A lysine on a strand of the archaeal bacterioopsin transcriptional activator gave this site its character, because the starting minibinder met it with main-chain hydrogen bonds. Beside that strand lay a target helix carrying both hydrophobic and charged side chains. Every structure and binding verdict here came from computation, not experiment.

Target: MEAWEISFRIKYDYPFIQMSNKYPGVRISMWCVWEREMLHVPLDHEDLMSELEGYADSINLVIENHKRSNDGTVLTMKCSCDVLNSVWNVVERNNCSIVHPAVYLDGWGYFRVISFSEDSTKKLFVDLSRMGQNELLGKKIVHIDSLPSTIWVESFFERLTDRQAEAVVKAFDYGYYASPREVTTDSIATSLGITRSTYEEHLRKAENRLMDALIPYLKLFNAGRRKKNKAISSQVEPSSAGD

Starting binder, 94 residues: SDELEAQKIRMARNIVILVNGSGDSFDFDDDPDEDSDSVFEGDDEHRDEYIEEFAKEFLEINYGDDDDLDDDDKEEILEEIIEDLREYYDEFKQ

Predicted structure:
Amino acid sequence: MEAWEISFRIKYDYPFIQMSNKYPGVRISMWCVWEREMLHVPLDHEDLMSELEGYADSINLVIENHKRSNDGTVLTMKCSCDVLNSVWNVVERNNCSIVHPAVYLDGWGYFRVISFSEDSTKKLFVDLSRMGQNELLGKKIVHIDSLPSTIWVESFFERLTDRQAEAVVKAFDYGYYASPREVTTDSIATSLGITRSTYEEHLRKAENRLMDALIPYLKLFNAGRRKKNKAISSQVEPSSAGD
Amino acid sequence: SDELEAQKIRMARNIVILVNGSGDSFDFDDDPDEDSDSVFEGDDEHRDEYIEEFAKEFLEINYGDDDDLDDDDKEEILEEIIEDLREYYDEFKQ
Repeated sequence: MEAWEISFRIKYDYPFIQMSNKYPGVRISMWCVWEREMLHVPLDHEDLMSELEGYADSINLVIENHKRSNDGTVLTMKCSCDVLNSVWNVVERNNCSIVHPAVYLDGWGYFRVISFSEDSTKKLFVDLSRMGQNELLGKKIVHIDSLPSTIWVESFFERLTDRQAEAVVKAFDYGYYASPREVTTDSIATSLGITRSTYEEHLRKAENRLMDALIPYLKLFNAGRRKKNKAISSQVEPSSAGD
Repeated sequence: SDELEAQKIRMARNIVILVNGSGDSFDFDDDPDEDSDSVFEGDDEHRDEYIEEFAKEFLEINYGDDDDLDDDDKEEILEEIIEDLREYYDEFKQ
């Protein structure tokens, strides 16, 4: 079982594509996390900032935060990437993960994705062909030490309801997962004002969903570790640079 | 048409990368790693699988609504698309 990081650019019908055409040379970076969009715009682009604010207003979204830094401004707003033309949705429904941020530049959206199977890869890029003109920029094997867990962690959490997330966080904080275990589920349930059986149901469902999300990465890690050990023991040939 | 040929050329280029990988990594914030071990030699089975799937999608996008084409007509067009993608693929891989 192998995983790949695949980078591509795509032109499609999307507001940030249109804005990146209108403001050439300006890199708009986007993170979509926890039902929020965070957009980074470089310094000295007030007209683009006005257009982003106008877009948010046109779909009845309030910009919740402006945070200026040394290299630009970060706008935070409620996520608008929920329907027809979202590359985000196409990637997720094909069982792939986006590596944040996405970048909009010169009329292109630049994306990096992690794919865990050739079948997912084929289906993803077949679907992307329906969305618009696209160009692959690279495909490389994901190495164990290049798996940035912080980039994909959000997809684990999105599979949990609020109550399921609360259940597992409380279990961790109270020492339920410690060795030896430091708390009972009855004690945690009492602190939350719910029955033991209700708490245990939430906890069991949270654990199942987290394991379903985690196991593909663990399989990749184990397979890569076995390949690395085998390559070390049989390394007798000179290495070559690609390209 | 010229647009249909351009679409096939772009698909074939993408398929070459999907099957064989590339030595390049695209990341705005990182320097590329010159010692990439991501390049790999694809095999004929992976190539044929990608070409077939993309040819089916090309057919659906460009001919799926044509009521004048029966199943035999579409199968013949599909075989032509597969042949064209194979030829473009071979040109790009060289």

Each design was compared with the best so far, which I call the template.

The first replacement was E49->D in binder helix 2, where the glutamate formed a salt bridge with target K122. Predicted engagement was enhanced, so this became the template. D49 kept the bridge and also packed against the lysine, perhaps because a shorter acid fitted more snugly.

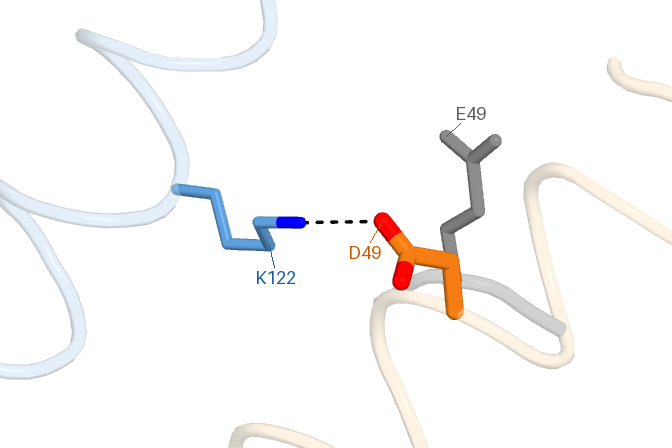
E49->D beside target K122, with the old side chain gray, the new one orange and the target blue. In every panel, a dashed line is a polar contact in that particular model; the discussion ignores those that don't recur across predictions.

I17->V came with G42->S. I17, in helix 1, rested on target L136 and G138, while loop residue G42 had no lasting contact. The computed outcome was a loss. V17 kept both partners and S42 found none, but the D49 salt bridge disappeared. Valine may have covered the strand less well, though neither replacement was tested alone.

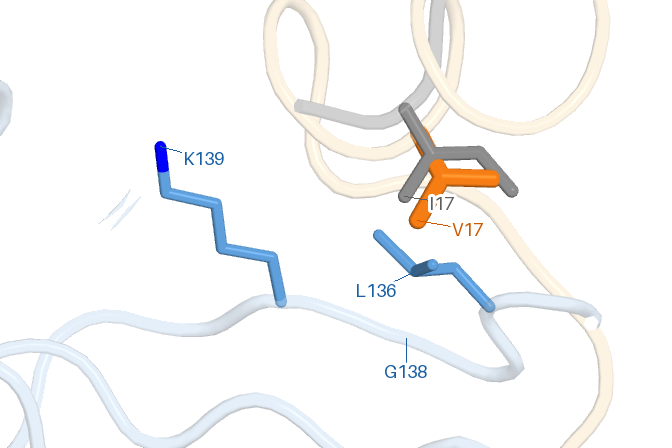
I17->V with target L136, G138 and K139.

D33->P and S38->N both fell in the binder's long loop, where S38 touched target K140 and D33 stayed clear. The predicted call was worse. Neither new residue held the target, and binder N14 and F40 lost packing against target E135 and K139, respectively. Either replacement could have reshaped the loop.

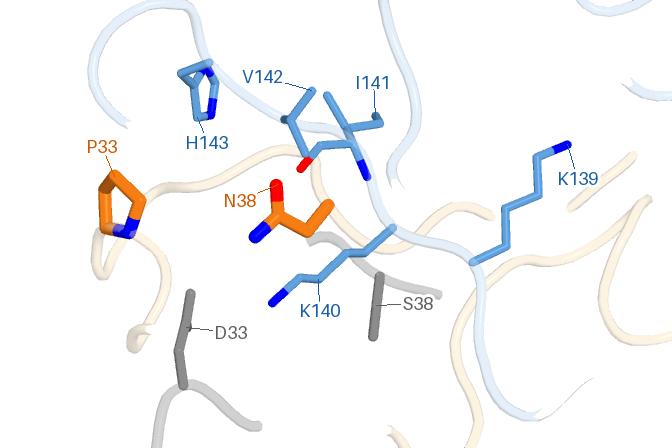
S38->N and D33->P with target K139 through H143.

A12->G changed a helix 1 residue with no steady partner, and the accompanying S25->G changed a loop residue lying against target K140. Modelled binding deteriorated sharply, and the binder could not be placed reliably. Glycine destabilizes helices and loosens loops, so added flexibility was a plausible cause.

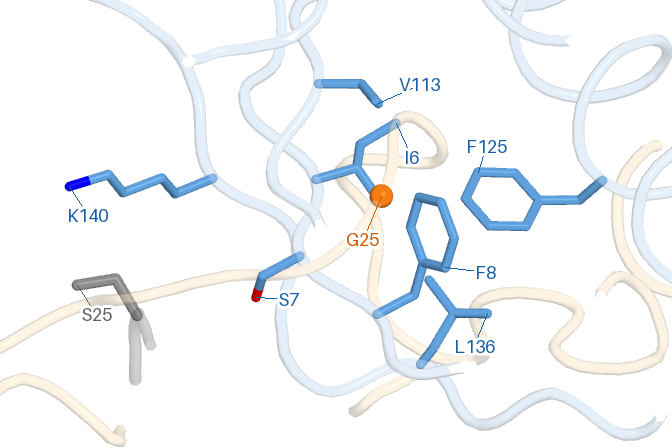
S25->G laid onto the template's pose, near target S7, L136 and K140.

D37->K replaced a loop residue hydrogen-bonded to target H143, while E53->I replaced a helix 2 residue leaning on target K122. Expected engagement was roughly preserved, and the template stayed. K37 let go of the target and I53 still met K122, suggesting that the H143 bond mattered little.

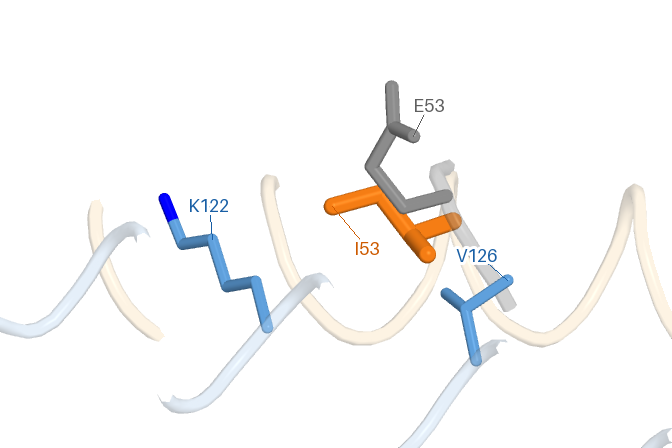
E53->I with target K122 and V126.

R10->Q was paired with S22->T. R10, in helix 1, touched target Q133, and loop residue S22 bonded to the backbone of target K139. The computed result was a gain, and both were carried forward. Q10 lay against target E135, while T22 kept the bonds and added packing on target G138. Binder G23 and D24 gained backbone bonds to K139, and S25 bonded to target E5. Threonine favors extended conformations and may have ordered this stretch, although Q10 could have contributed.

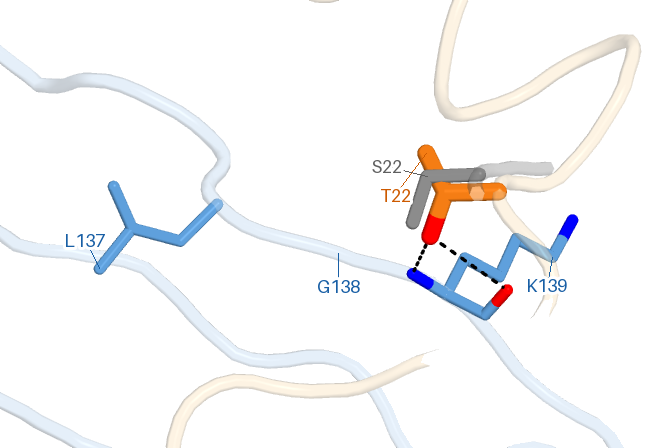
S22->T with target L137, G138 and K139.

N14->K altered a helix 1 asparagine that bonded to the backbone of target N134 and L136, bonded to the N134 side chain and packed against L136. The predicted call was far worse. K14 reached target S129 and N134 and still touched L136, but the backbone bonds vanished, as did the D49 bridge. An amide can both donate and accept hydrogen bonds along a strand edge, whereas lysine only donates, which probably explained the drop.

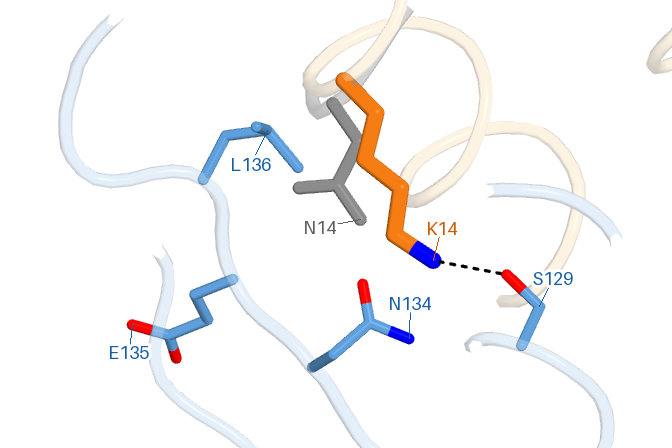
N14->K with target S129, N134, E135 and L136.

E57->A changed a helix 2 glutamate that lay across target V126 and R130 and paired with the arginine's charge. Modelled binding deteriorated. A57 only grazed V126, the binder shifted, and some loop bonds to target K139 broke despite new contacts further along the loop. Alanine seemed too small to engage this patch.

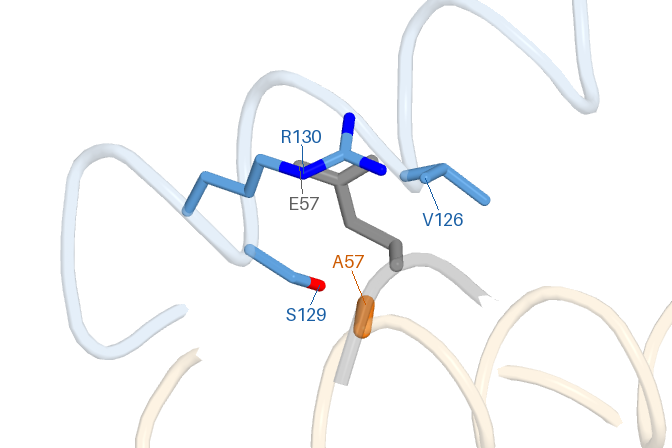
E57->A with target V126, S129 and R130.

With H46->L, at a helix 2 position resting against target E118, engagement was predicted to be about preserved, so the template kept histidine. Leucine met the same residue, implying that the contact did not require an imidazole.

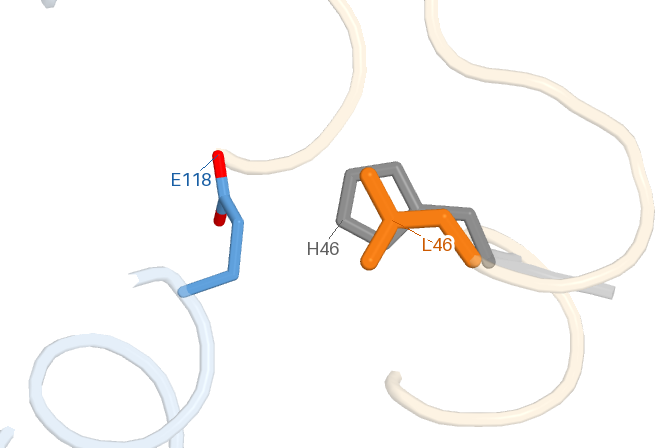
H46->L beside target E118.

S25->G returned, now with F40->Y in the same loop. S25 bonded to target E5 and S7 and touched K140, while F40 sat against target W4. The computed outcome was a loss. G25 made a backbone bond to target L137 and binder F26 gained packing, but Y40 had no stable contact, and binder residues 22 to 24 lost bonds to target K139. The loop apparently settled less favorably, and either replacement could have been responsible.

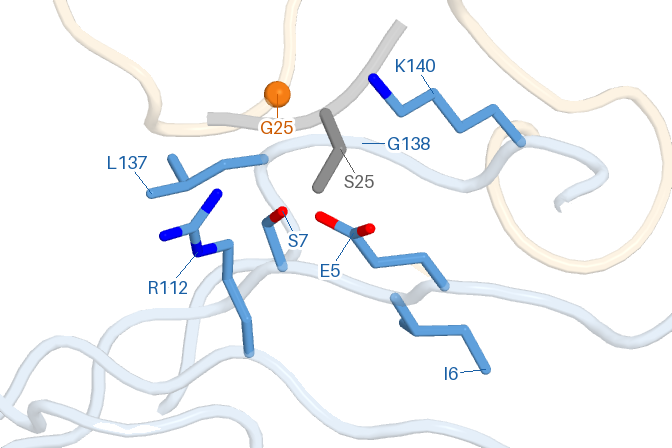
S25->G with target E5, S7, L137 and K140.

V19->I, at a helix 1 position without a steady contact, came with Y50->E in helix 2. The tyrosine bonded to target E118 and packed against K122. The predicted call was much worse. I19 stayed uninvolved, and binder E50 and E53 both formed salt bridges to K122, but the pose moved and G23 and D24 lost their strand pairing. Extra charge pairs probably could not substitute for the ring, though I19 may also have disturbed the fold.

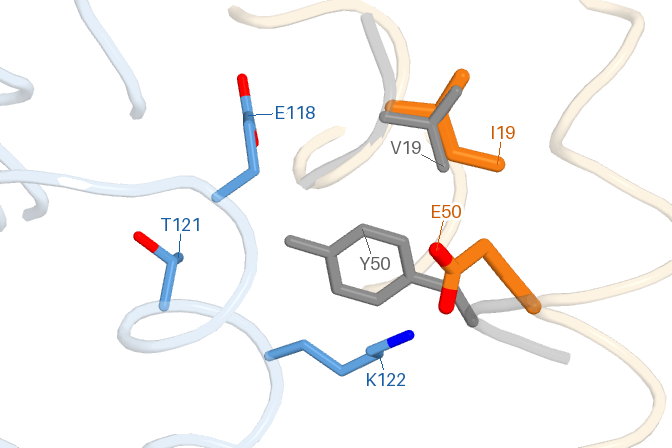
Y50->E and V19->I with target E118, T121 and K122.

E57->D revisited the glutamate facing target V126 and R130. Modelled binding remained comparable, and the template was unchanged. D57 retained the V126 contact and the salt bridge and added a bond to target S129, which may have offset the loss of some loop hydrogen bonds.

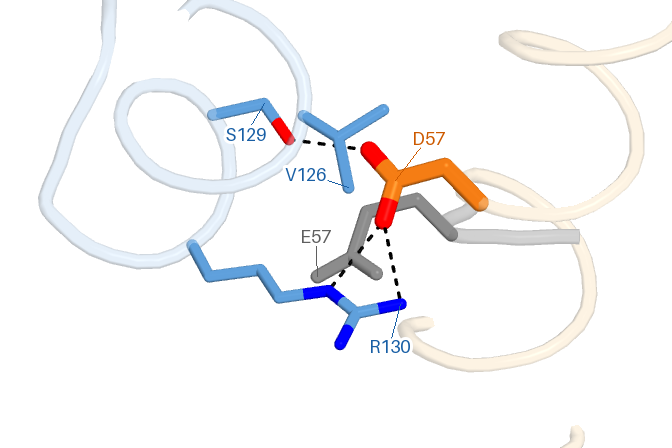
E57->D with target V126, S129 and R130.

F26->S replaced a loop residue whose ring lay on target Y110 and L137 and whose backbone bonded to target S7. Expected engagement was largely preserved, and the replacement was not kept. S26 had no lasting contact and the binder shifted, so the ring was apparently less valuable than it looked.

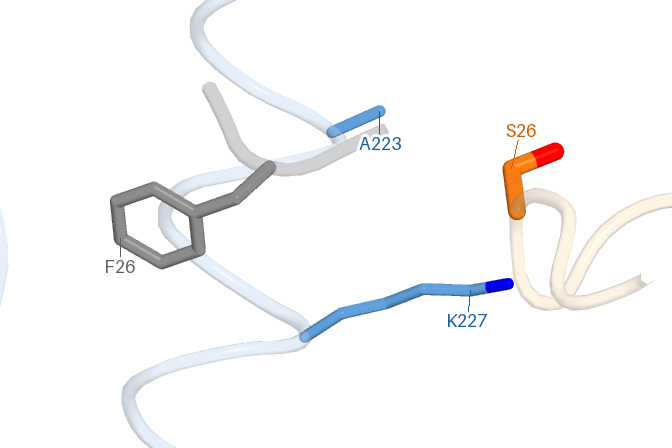
F26->S with target A223 and K227, the old binder laid onto the new pose.

F54->L and E57->V came together in helix 2, where F54 covered target F125 and V126, and E57 met V126 and R130. The computed outcome was a gain, giving a new template. L54 touched V126, V57 packed against target V126, S129 and R130, and binder E60 took over the R130 salt bridge. The pair plausibly improved the nonpolar fit without sacrificing charge pairing, but their separate contributions were unknown.

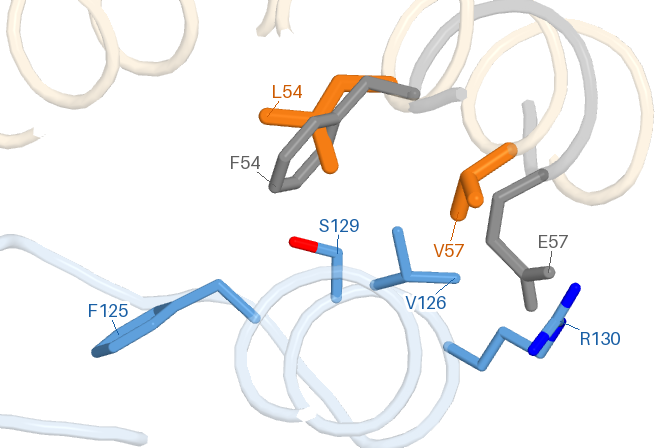
E57->V and F54->L with target F125, V126, S129 and R130.

M11->F, at a helix 1 position with no steady partner, was combined with F26->H, at the loop residue on target S7, Y110 and L137. Modelled binding improved, and both were kept. F11 merely brushed target S129 and H26 skimmed target I141, while the pose shifted and G23 and D24 lost their bonds to target K139. The contacts did not explain this gain.

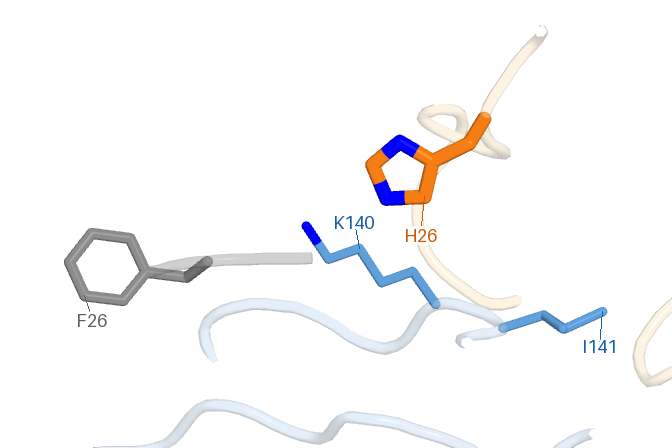
F26->H with target K140 and I141, the old binder laid onto the new pose.

That design was the best overall, with a confidently modelled interface and far better predicted binding than the start. It carried R10->Q, M11->F, S22->T, F26->H, E49->D, F54->L and E57->V.

Final binder: SDELEAQKIQFARNIVILVNGTGDSHDFDDDPDEDSDSVFEGDDEHRDDYIEELAKVFLEINYGDDDDLDDDDKEEILEEIIEDLREYYDEFKQ

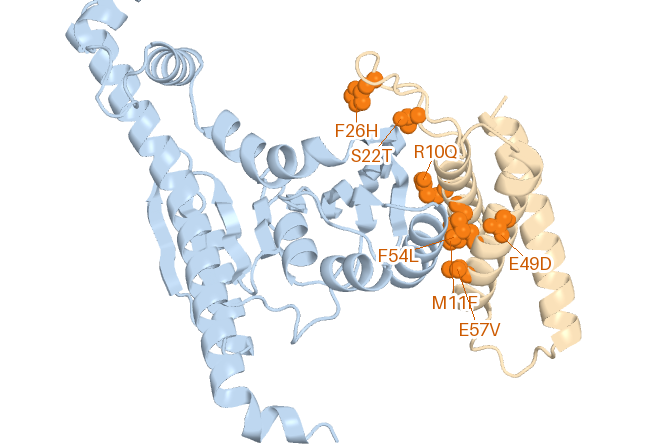
The final complex, with the target pale blue, the binder pale orange and side chains that differ from the start as orange spheres.

Along the target strand, the predictions favored an amide at binder position 14 to bond with the backbone of N134 and L136, bulky aliphatic residues at 17 and 18 over L136, and a small hydroxyl residue such as threonine at 22 against K139. Along the target helix, they favored a short acid at binder position 49 and tyrosine at 50 around K122 and E118, plus aliphatic residues at 54 and 57 over V126, with a nearby acid for R130. Binder positions 26, 37, 46 and 53 looked tolerant. The predictions argued against lysine at 14 and alanine at 57 and, on the less certain evidence of paired replacements, against glutamate at 50, valine at 17 and glycine at 12 or 25.